# Fitting a helical minibinder to globin CTT-Z

How does a small protein grip a surface where greasy and polar side chains sit side by side? This site on globin CTT-Z, from Chironomus thummi thummi, mixes the two across its helices and chain ends. A binder has to cover nonpolar surface without stranding polar groups away from water.

The target's sequence: HPLTSDEAALVKSSWAQVKHNEVDILYTVFKAYPDIQARFPQFAGKDLDTIKTSGQFATHATRIVSFLSELIALSGSESNLSAIYGLISKMGTDHKNRGITQTQFNKFRTALVSYISSNVAWGDNVAAAWTHALDNVYTAVFQIVTA

The starting minibinder, 71 residues long: MTLAELKEALRQAQAFLRIGKMLHRMMIKQARRQGGATPEQAANIALIELHMRKVRRKIARLKRQIREAQQ

Here is the predicted structure of the unmutated complex.
Amino acid sequence: HPLTSDEAALVKSSWAQVKHNEVDILYTVFKAYPDIQARFPQFAGKDLDTIKTSGQFATHATRIVSFLSELIALSGSESNLSAIYGLISKMGTDHKNRGITQTQFNKFRTALVSYISSNVAWGDNVAAAWTHALDNVYTAVFQIVTA
Amino acid sequence: MTLAELKEALRQAQAFLRIGKMLHRMMIKQARRQGGATPEQAANIALIELHMRKVRRKIARLKRQIREAQQ
């Protein structure tokens, strides 16, 4: 089911605390899962600590965070469900065309949650709201990319 | 795929279809409330309809495979 307005508010407020840390978020993903780093030709095989300071790394991190920020901003309103589905569908299709696996999507989710939970007040209600949000997105993405 | 993997894939496909039906209803409801779908909304409604059709076919396929694996 869609997020309630209360759940969306929890996701939005916690995301606002970390979304400016774009490079650190992507660094956390690549540090935890080098096989995800390997999927990016511009970063594959390179020393993560060296590329972390590069303009290419910052640009890619900003694109990822901007996409997540757009989804989160749209959450909590029934009038935005069509737009949310369109964004999720485009993301799923683009990644299917690049051969990104379900396992890699799951690894990204795990690293993202690890980062957020380590950098915000992570009460049971915040954790439940993020789980609900990510379950909705990932259920849709997996079926779109595997249909 | 193992029988356990087929059953899990079926469960996930069925979960998507439940969510997809609900989202589809809500998208249609919103379009009616505003006096009709915008072109972007209409495109996304058509998209979820397409995805639901594909997932229904996948569910039928998985059910056949599970039956065959249990014989």

All structures and outcomes here are computed, so every gain or loss in binding is a prediction rather than a measurement. Each mutant is made from, and compared with, the best design so far, called the reference. Changes are always in the binder.

## Helix 2 at positions 58 and 51

What happens when K58E reverses a charge on helix 2? The mutant underperforms badly in silico. The lysine hydrogen-bonds to target Q143 and T146, while the glutamate version has no reliable bound arrangement. A negative charge may be unwelcome near the end of the target chain.

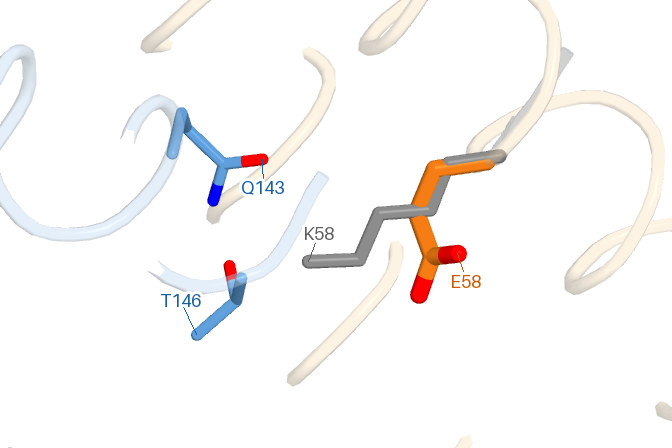
K58E laid onto the earlier design's pose, with the old side chain gray, the new one orange, and target Q143 and T146 blue. Dashes in these pictures mark polar contacts in a single prediction; some don't hold up in repeat predictions, and the text doesn't count them.

Can leucine stand in for histidine in H51L? The change is predicted to be damaging. H51 hydrogen-bonds to target Y85 and rests against both Y85 and I144. Leucine offers bulk without polar atoms, and the mutant cannot be placed on the target with confidence.

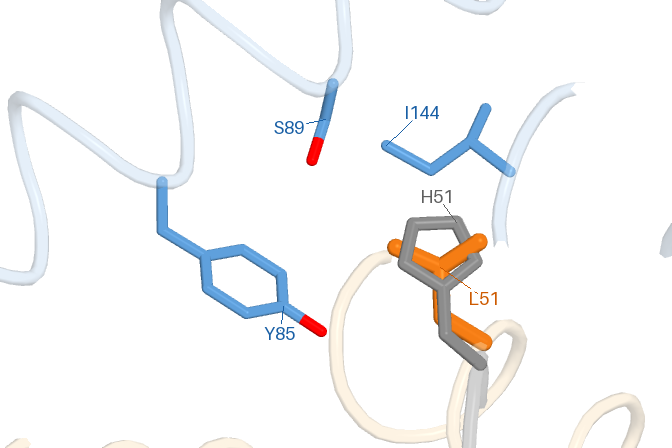
H51L beside target Y85, S89 and I144.

What about the more flexible methionine, H51M? It also underperforms in silico, again with an uncertain placement. Neither replacement has histidine's flat ring or its hydrogen-bonding nitrogens, which suggests that target Y85 needs more than a greasy neighbor here. The starting design remains the reference.

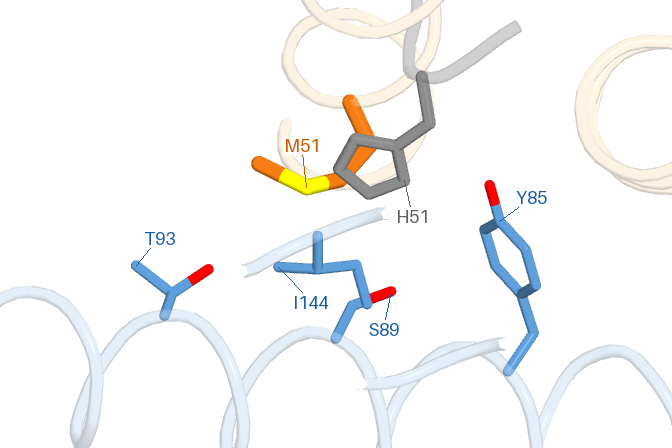
H51M with target Y85, S89, T93 and I144.

## The target's chain ends and nearby helices

How does an aromatic ring fare on helix 1, with M22Y? This mutant outperforms the start in silico and becomes the reference. Methionine lies against target H1 and P2. Tyrosine keeps the P2 contact and adds a hydrogen bond to target E78, so a ring with a polar tip plausibly suits this mixed patch.

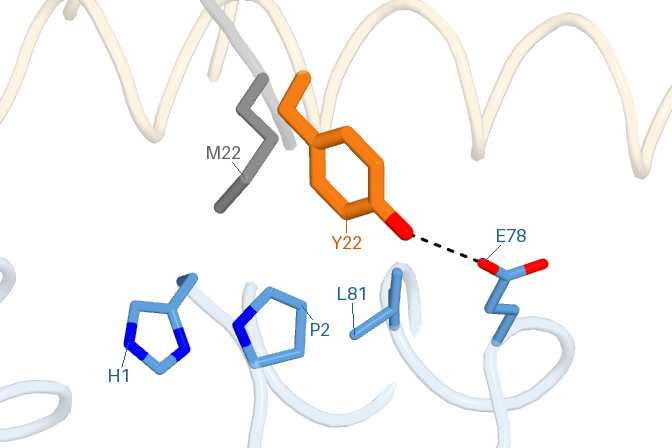
M22Y among target H1, P2, E78 and L81.

What does proline do to helix 2 in L47P? The predicted damage is severe, and leucine stays. In the reference, L47 only grazes target Y85 and S89, yet the mutant finds no convincing way to dock. Proline lacks the backbone hydrogen that a helix relies on, so distortion of the binder is the likely cause.

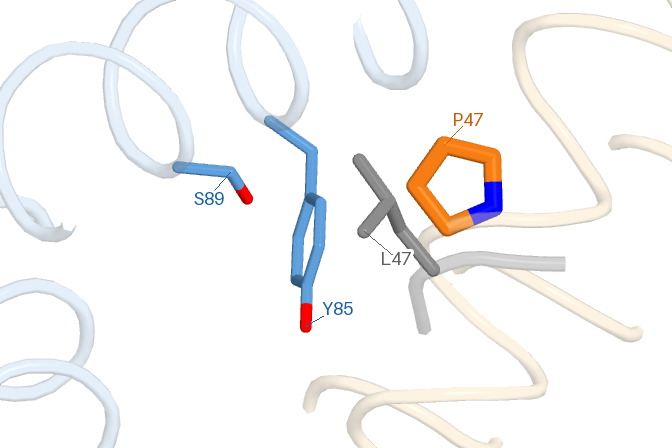
L47P opposite target Y85 and S89.

Does moving a side-chain branch matter, as in I19L? It is predicted to be advantageous, and is carried forward. On helix 1, isoleucine just brushes target H1, whereas leucine settles against H1 and N136. Binder F16 also gains contact with target T139. Branching farther from the backbone may put the bulk where the target can meet it.

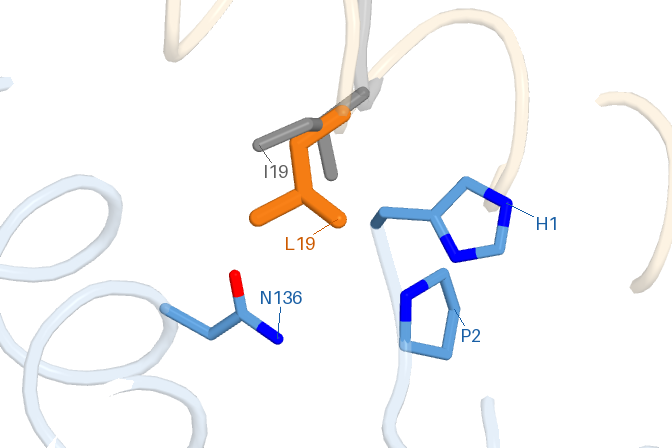
I19L near target H1, P2 and N136.

What follows from trimming valine to alanine with V55A? The mutant outperforms the reference by a wide margin in silico and replaces it. The contacts do not explain why. This helix 2 valine skims target Q143 and A147, and alanine skims only Q143. Binder L19 trades target H1 for T139, binder K54 eases off target A147, and binder K58 loses its hydrogen bond to target Q143. Alanine's greater preference for helices is one possible contribution.

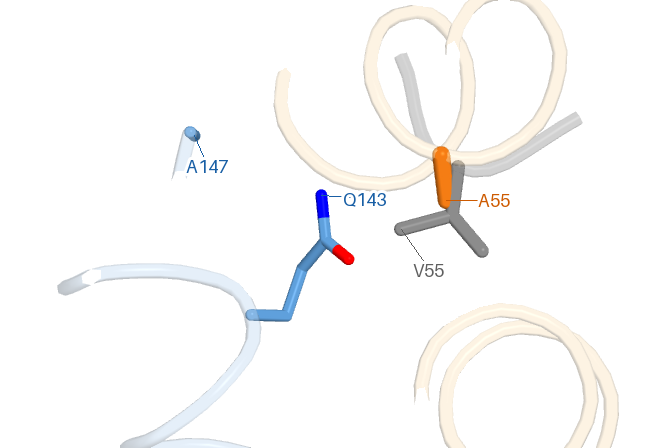
V55A facing target Q143 and A147.

## Polar contacts on both helices

Is a neutral amide, K58Q, any different from lysine? The change is predicted to be tolerated, with no clear gain, so lysine stays. A hydrogen bond to target T146 gives way to one with Q143. Since the positive charge seems dispensable, the trouble with K58E probably comes from adding a negative one.

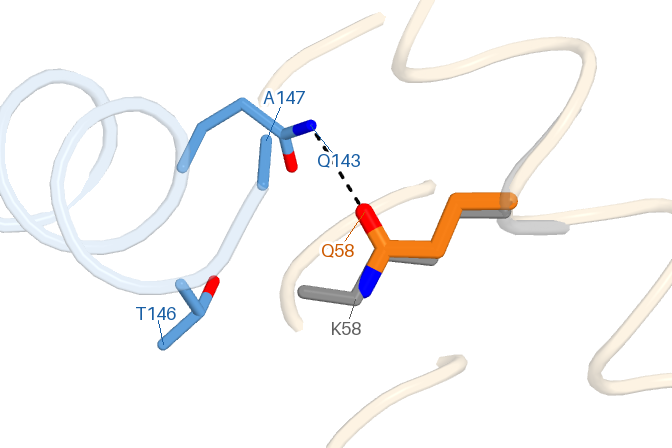
K58Q alongside target Q143, T146 and A147.

How does Q30S, a shorter polar residue on helix 1, compare? It runs about level in silico and is not adopted. Glutamine leans on target S79, which serine scarcely reaches, so that contact appears to contribute little.

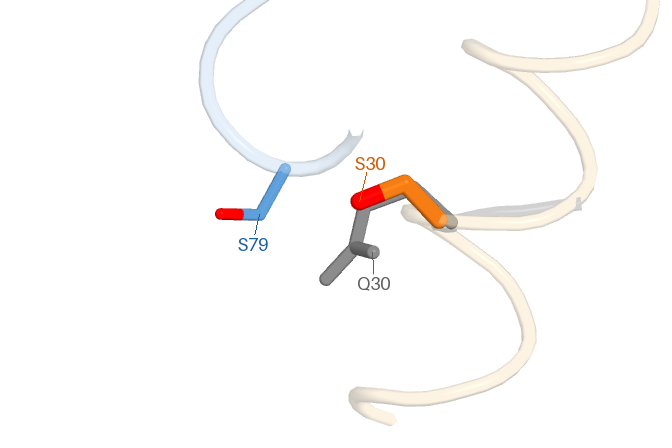
Q30S next to target S79.

## The middle of helix 1

What is the effect of shortening position 19 with L19V? The mutant underperforms heavily in silico. Leucine sits against target N136 and T139, while valine manages only a glancing touch on H1. Like the original isoleucine, valine branches close to the backbone, and it appears too short to fill this spot.

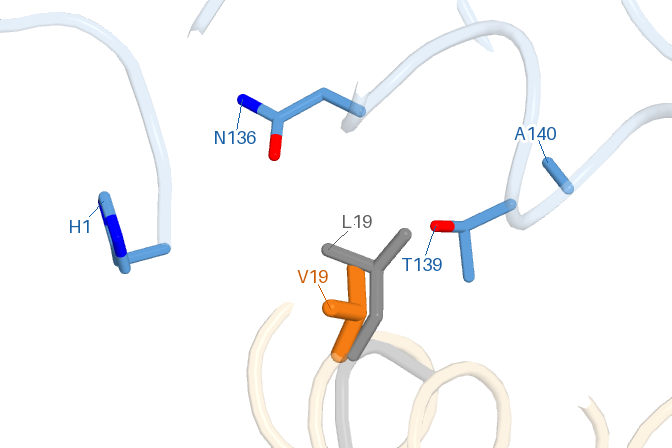
L19V with target H1, N136, T139 and A140.

And if M26G removes a side chain altogether? That is predicted to be advantageous, giving a new reference. Methionine presses on target L81, whereas glycine makes only faint contact with E78 and L81. Binder M27 now reaches target L81 instead. Glycine usually destabilizes helices, but the freed space may let its neighbor fit better.

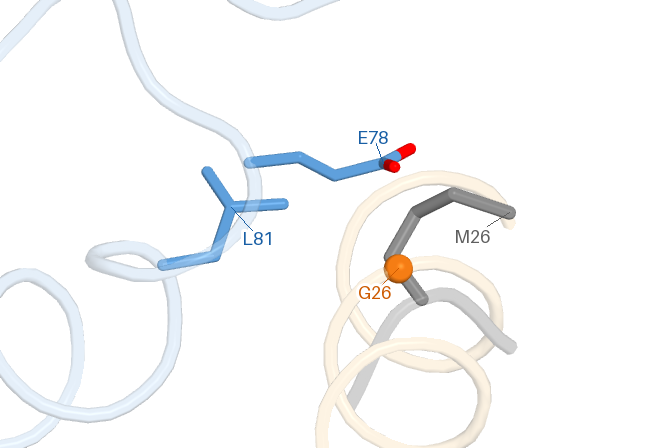
M26G beside target E78 and L81.

Does L19V behave differently with G26 in place? It still underperforms in silico, though less sharply. Leucine now touches target H1, N136 and T139, and valine retains only T139. Both backgrounds point to the value of leucine's reach, and L19 is kept.

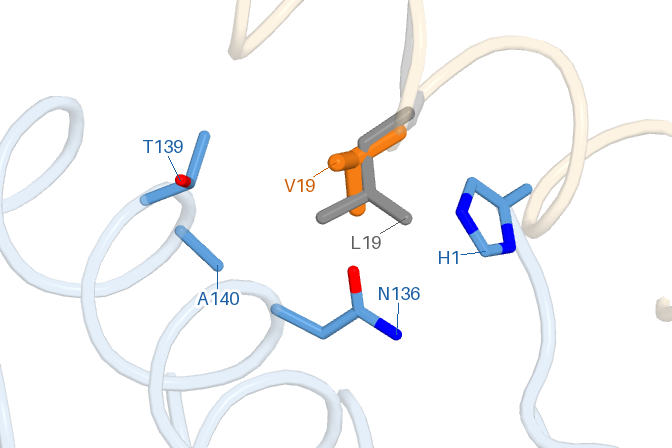
L19V in the G26 background, with target H1, N136, T139 and A140.

## Around target Q143 and Y85

What comes of neutralizing helix 2's lysine with K54Q? Predicted binding hardly moves, and the reference stands. Either side chain only brushes target Q143 and A147, consistent with a peripheral position where the positive charge matters little.

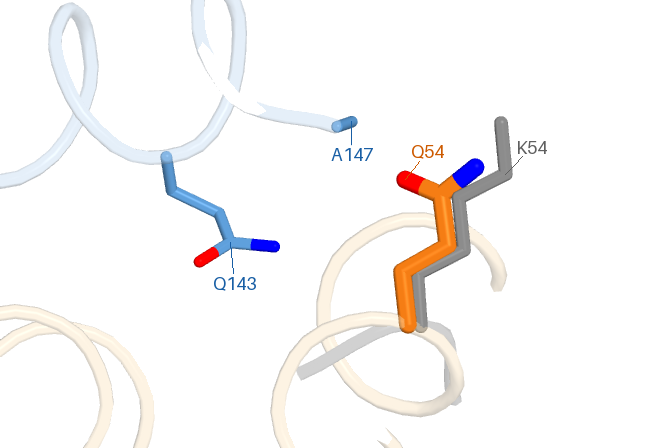
K54Q near target Q143 and A147.

How does helix 1 respond to the isomer swap L23I? The swap is predicted to be tolerated, but is not carried forward. Leucine spans target L81 and Y85, while isoleucine holds only Y85, and binder M27 also slips off target L81. Some packing around L81 can apparently be spared.

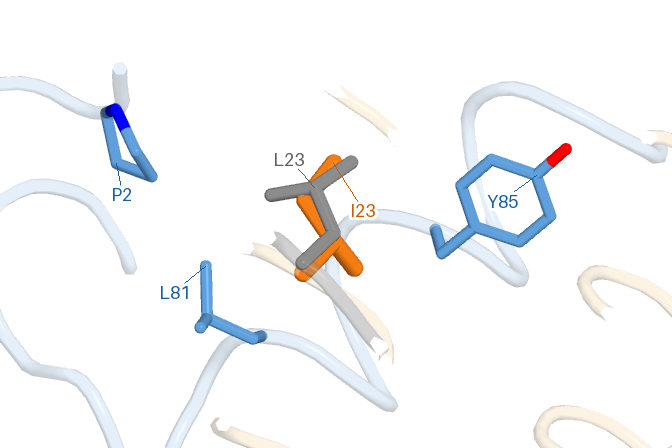
L23I among target P2, L81 and Y85.

Does one carbon fewer register, with I48V on helix 2? It is predicted to be highly damaging, so isoleucine remains. Both residues lie against target Y85, and the visible loss is elsewhere, in a salt bridge between binder R33 and target E78. The smaller side chain might shift how the binder sits, but the local contacts do not account for so large an effect.

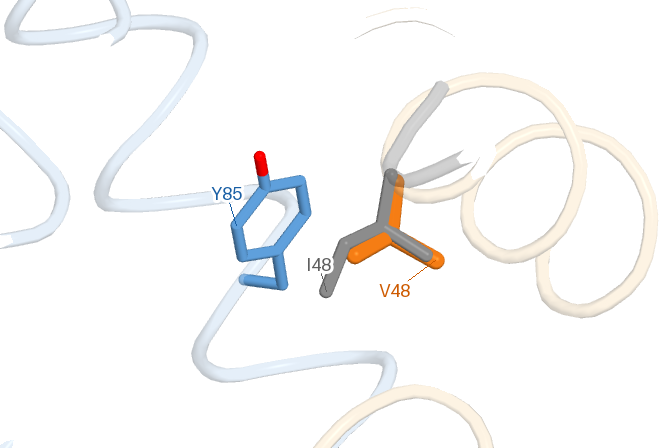
I48V against target Y85.

What if position 58 shrinks to serine, K58S? The mutant roughly matches the reference in silico and does not replace it. Lysine here hydrogen-bonds to the backbone and side chain of target T146, while serine makes no lasting contact. Those bonds seem optional, perhaps because water can replace them, which again implicates negative charge in K58E.

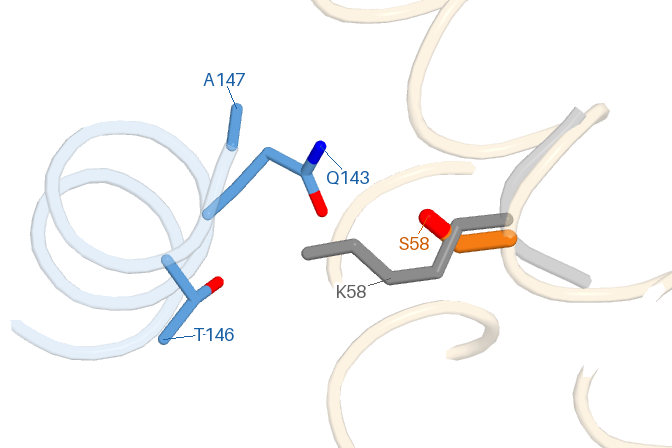
K58S with target Q143, T146 and A147.

## Around target S82 and A140

Can serine take over from methionine in M27S? This helix 1 change is predicted to be damaging and is left behind. Methionine stretches across target L81, S82 and Y85, whereas serine hydrogen-bonds to the S82 backbone. Binder Y22 exchanges target H1 for L81, and the links from binder Q12 to target Q102 and binder R33 to target E78 disappear. The new hydrogen bond seems a poor trade for broad nonpolar cover.

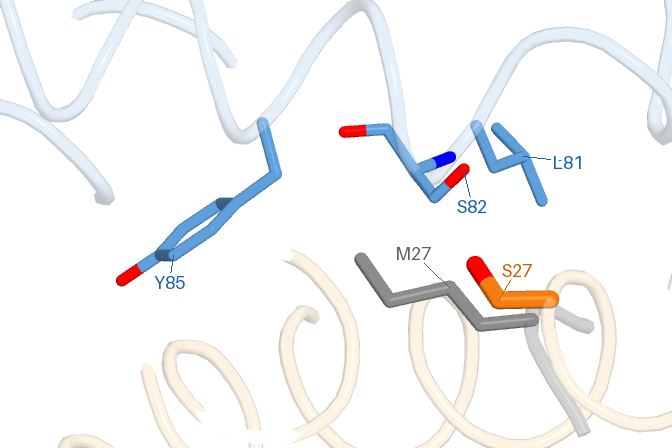
M27S across from target L81, S82 and Y85.

How does F16L, from aromatic to aliphatic on helix 1, turn out? It falls far below the reference in silico, so phenylalanine stays. The ring contacts target Y85, T139, A140 and Q143, bridging separate stretches of the chain. With leucine, no dependable complex emerges, suggesting that the ring's size and flatness matter beyond simple greasiness.

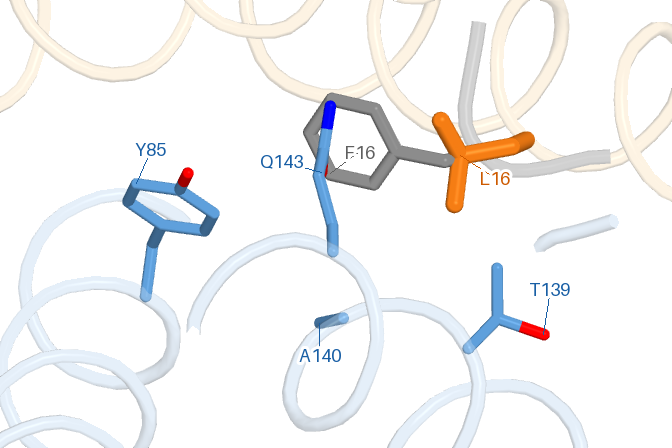
F16L amid target Y85, T139, A140 and Q143.

What does a smaller polar group do on helix 2, in N44S? It is predicted to be tolerated, leaving the reference unchanged. Asparagine nestles against target S82 and hydrogen-bonds to its backbone and side chain. Serine keeps the packing and the backbone bond, which appear to be enough.

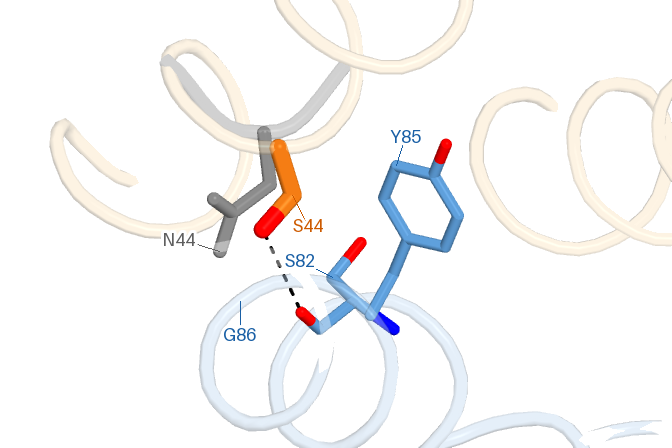
N44S beside target S82, Y85 and G86.

## The interface as a whole

The best design overall carries I19L, M22Y, M26G and V55A. It far outperforms the start in silico, and its interface is modelled with confidence.

Its sequence: MTLAELKEALRQAQAFLRLGKYLHRGMIKQARRQGGATPEQAANIALIELHMRKARRKIARLKRQIREAQQ

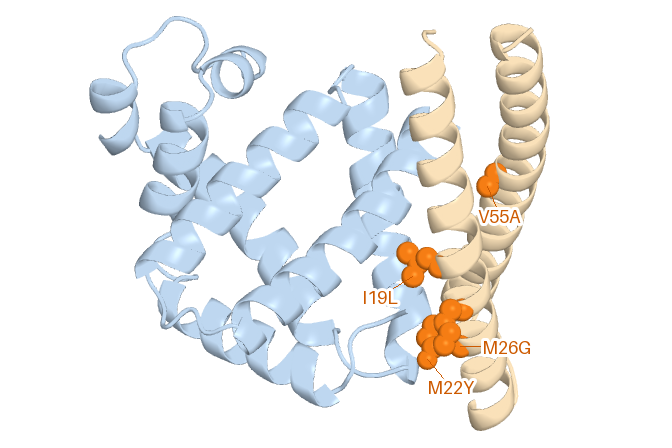
The final complex, with the target pale blue, the binder pale orange, and side chains that differ from the start as orange spheres.

The predictions favor a binder that surrounds target Y85. That means an aromatic ring at binder position 16, a long nonpolar side chain at 27, isoleucine at 48 and a hydrogen-bonding histidine at 51, with leucine or isoleucine at 23. Toward the start of the target chain, they favor leucine at 19 and tyrosine at 22. In the final model, that tyrosine rests on target H1 and P2, while binder K29 and R33 form salt bridges with target E78.

Small residues are preferred at binder positions 26 and 55, and positions 30, 44, 54 and 58 accept the neutral polar replacements tried. The predictions argue against glutamate at 58, proline within helix 2, leucine or methionine at 51, and smaller side chains at 16, 19, 27 or 48.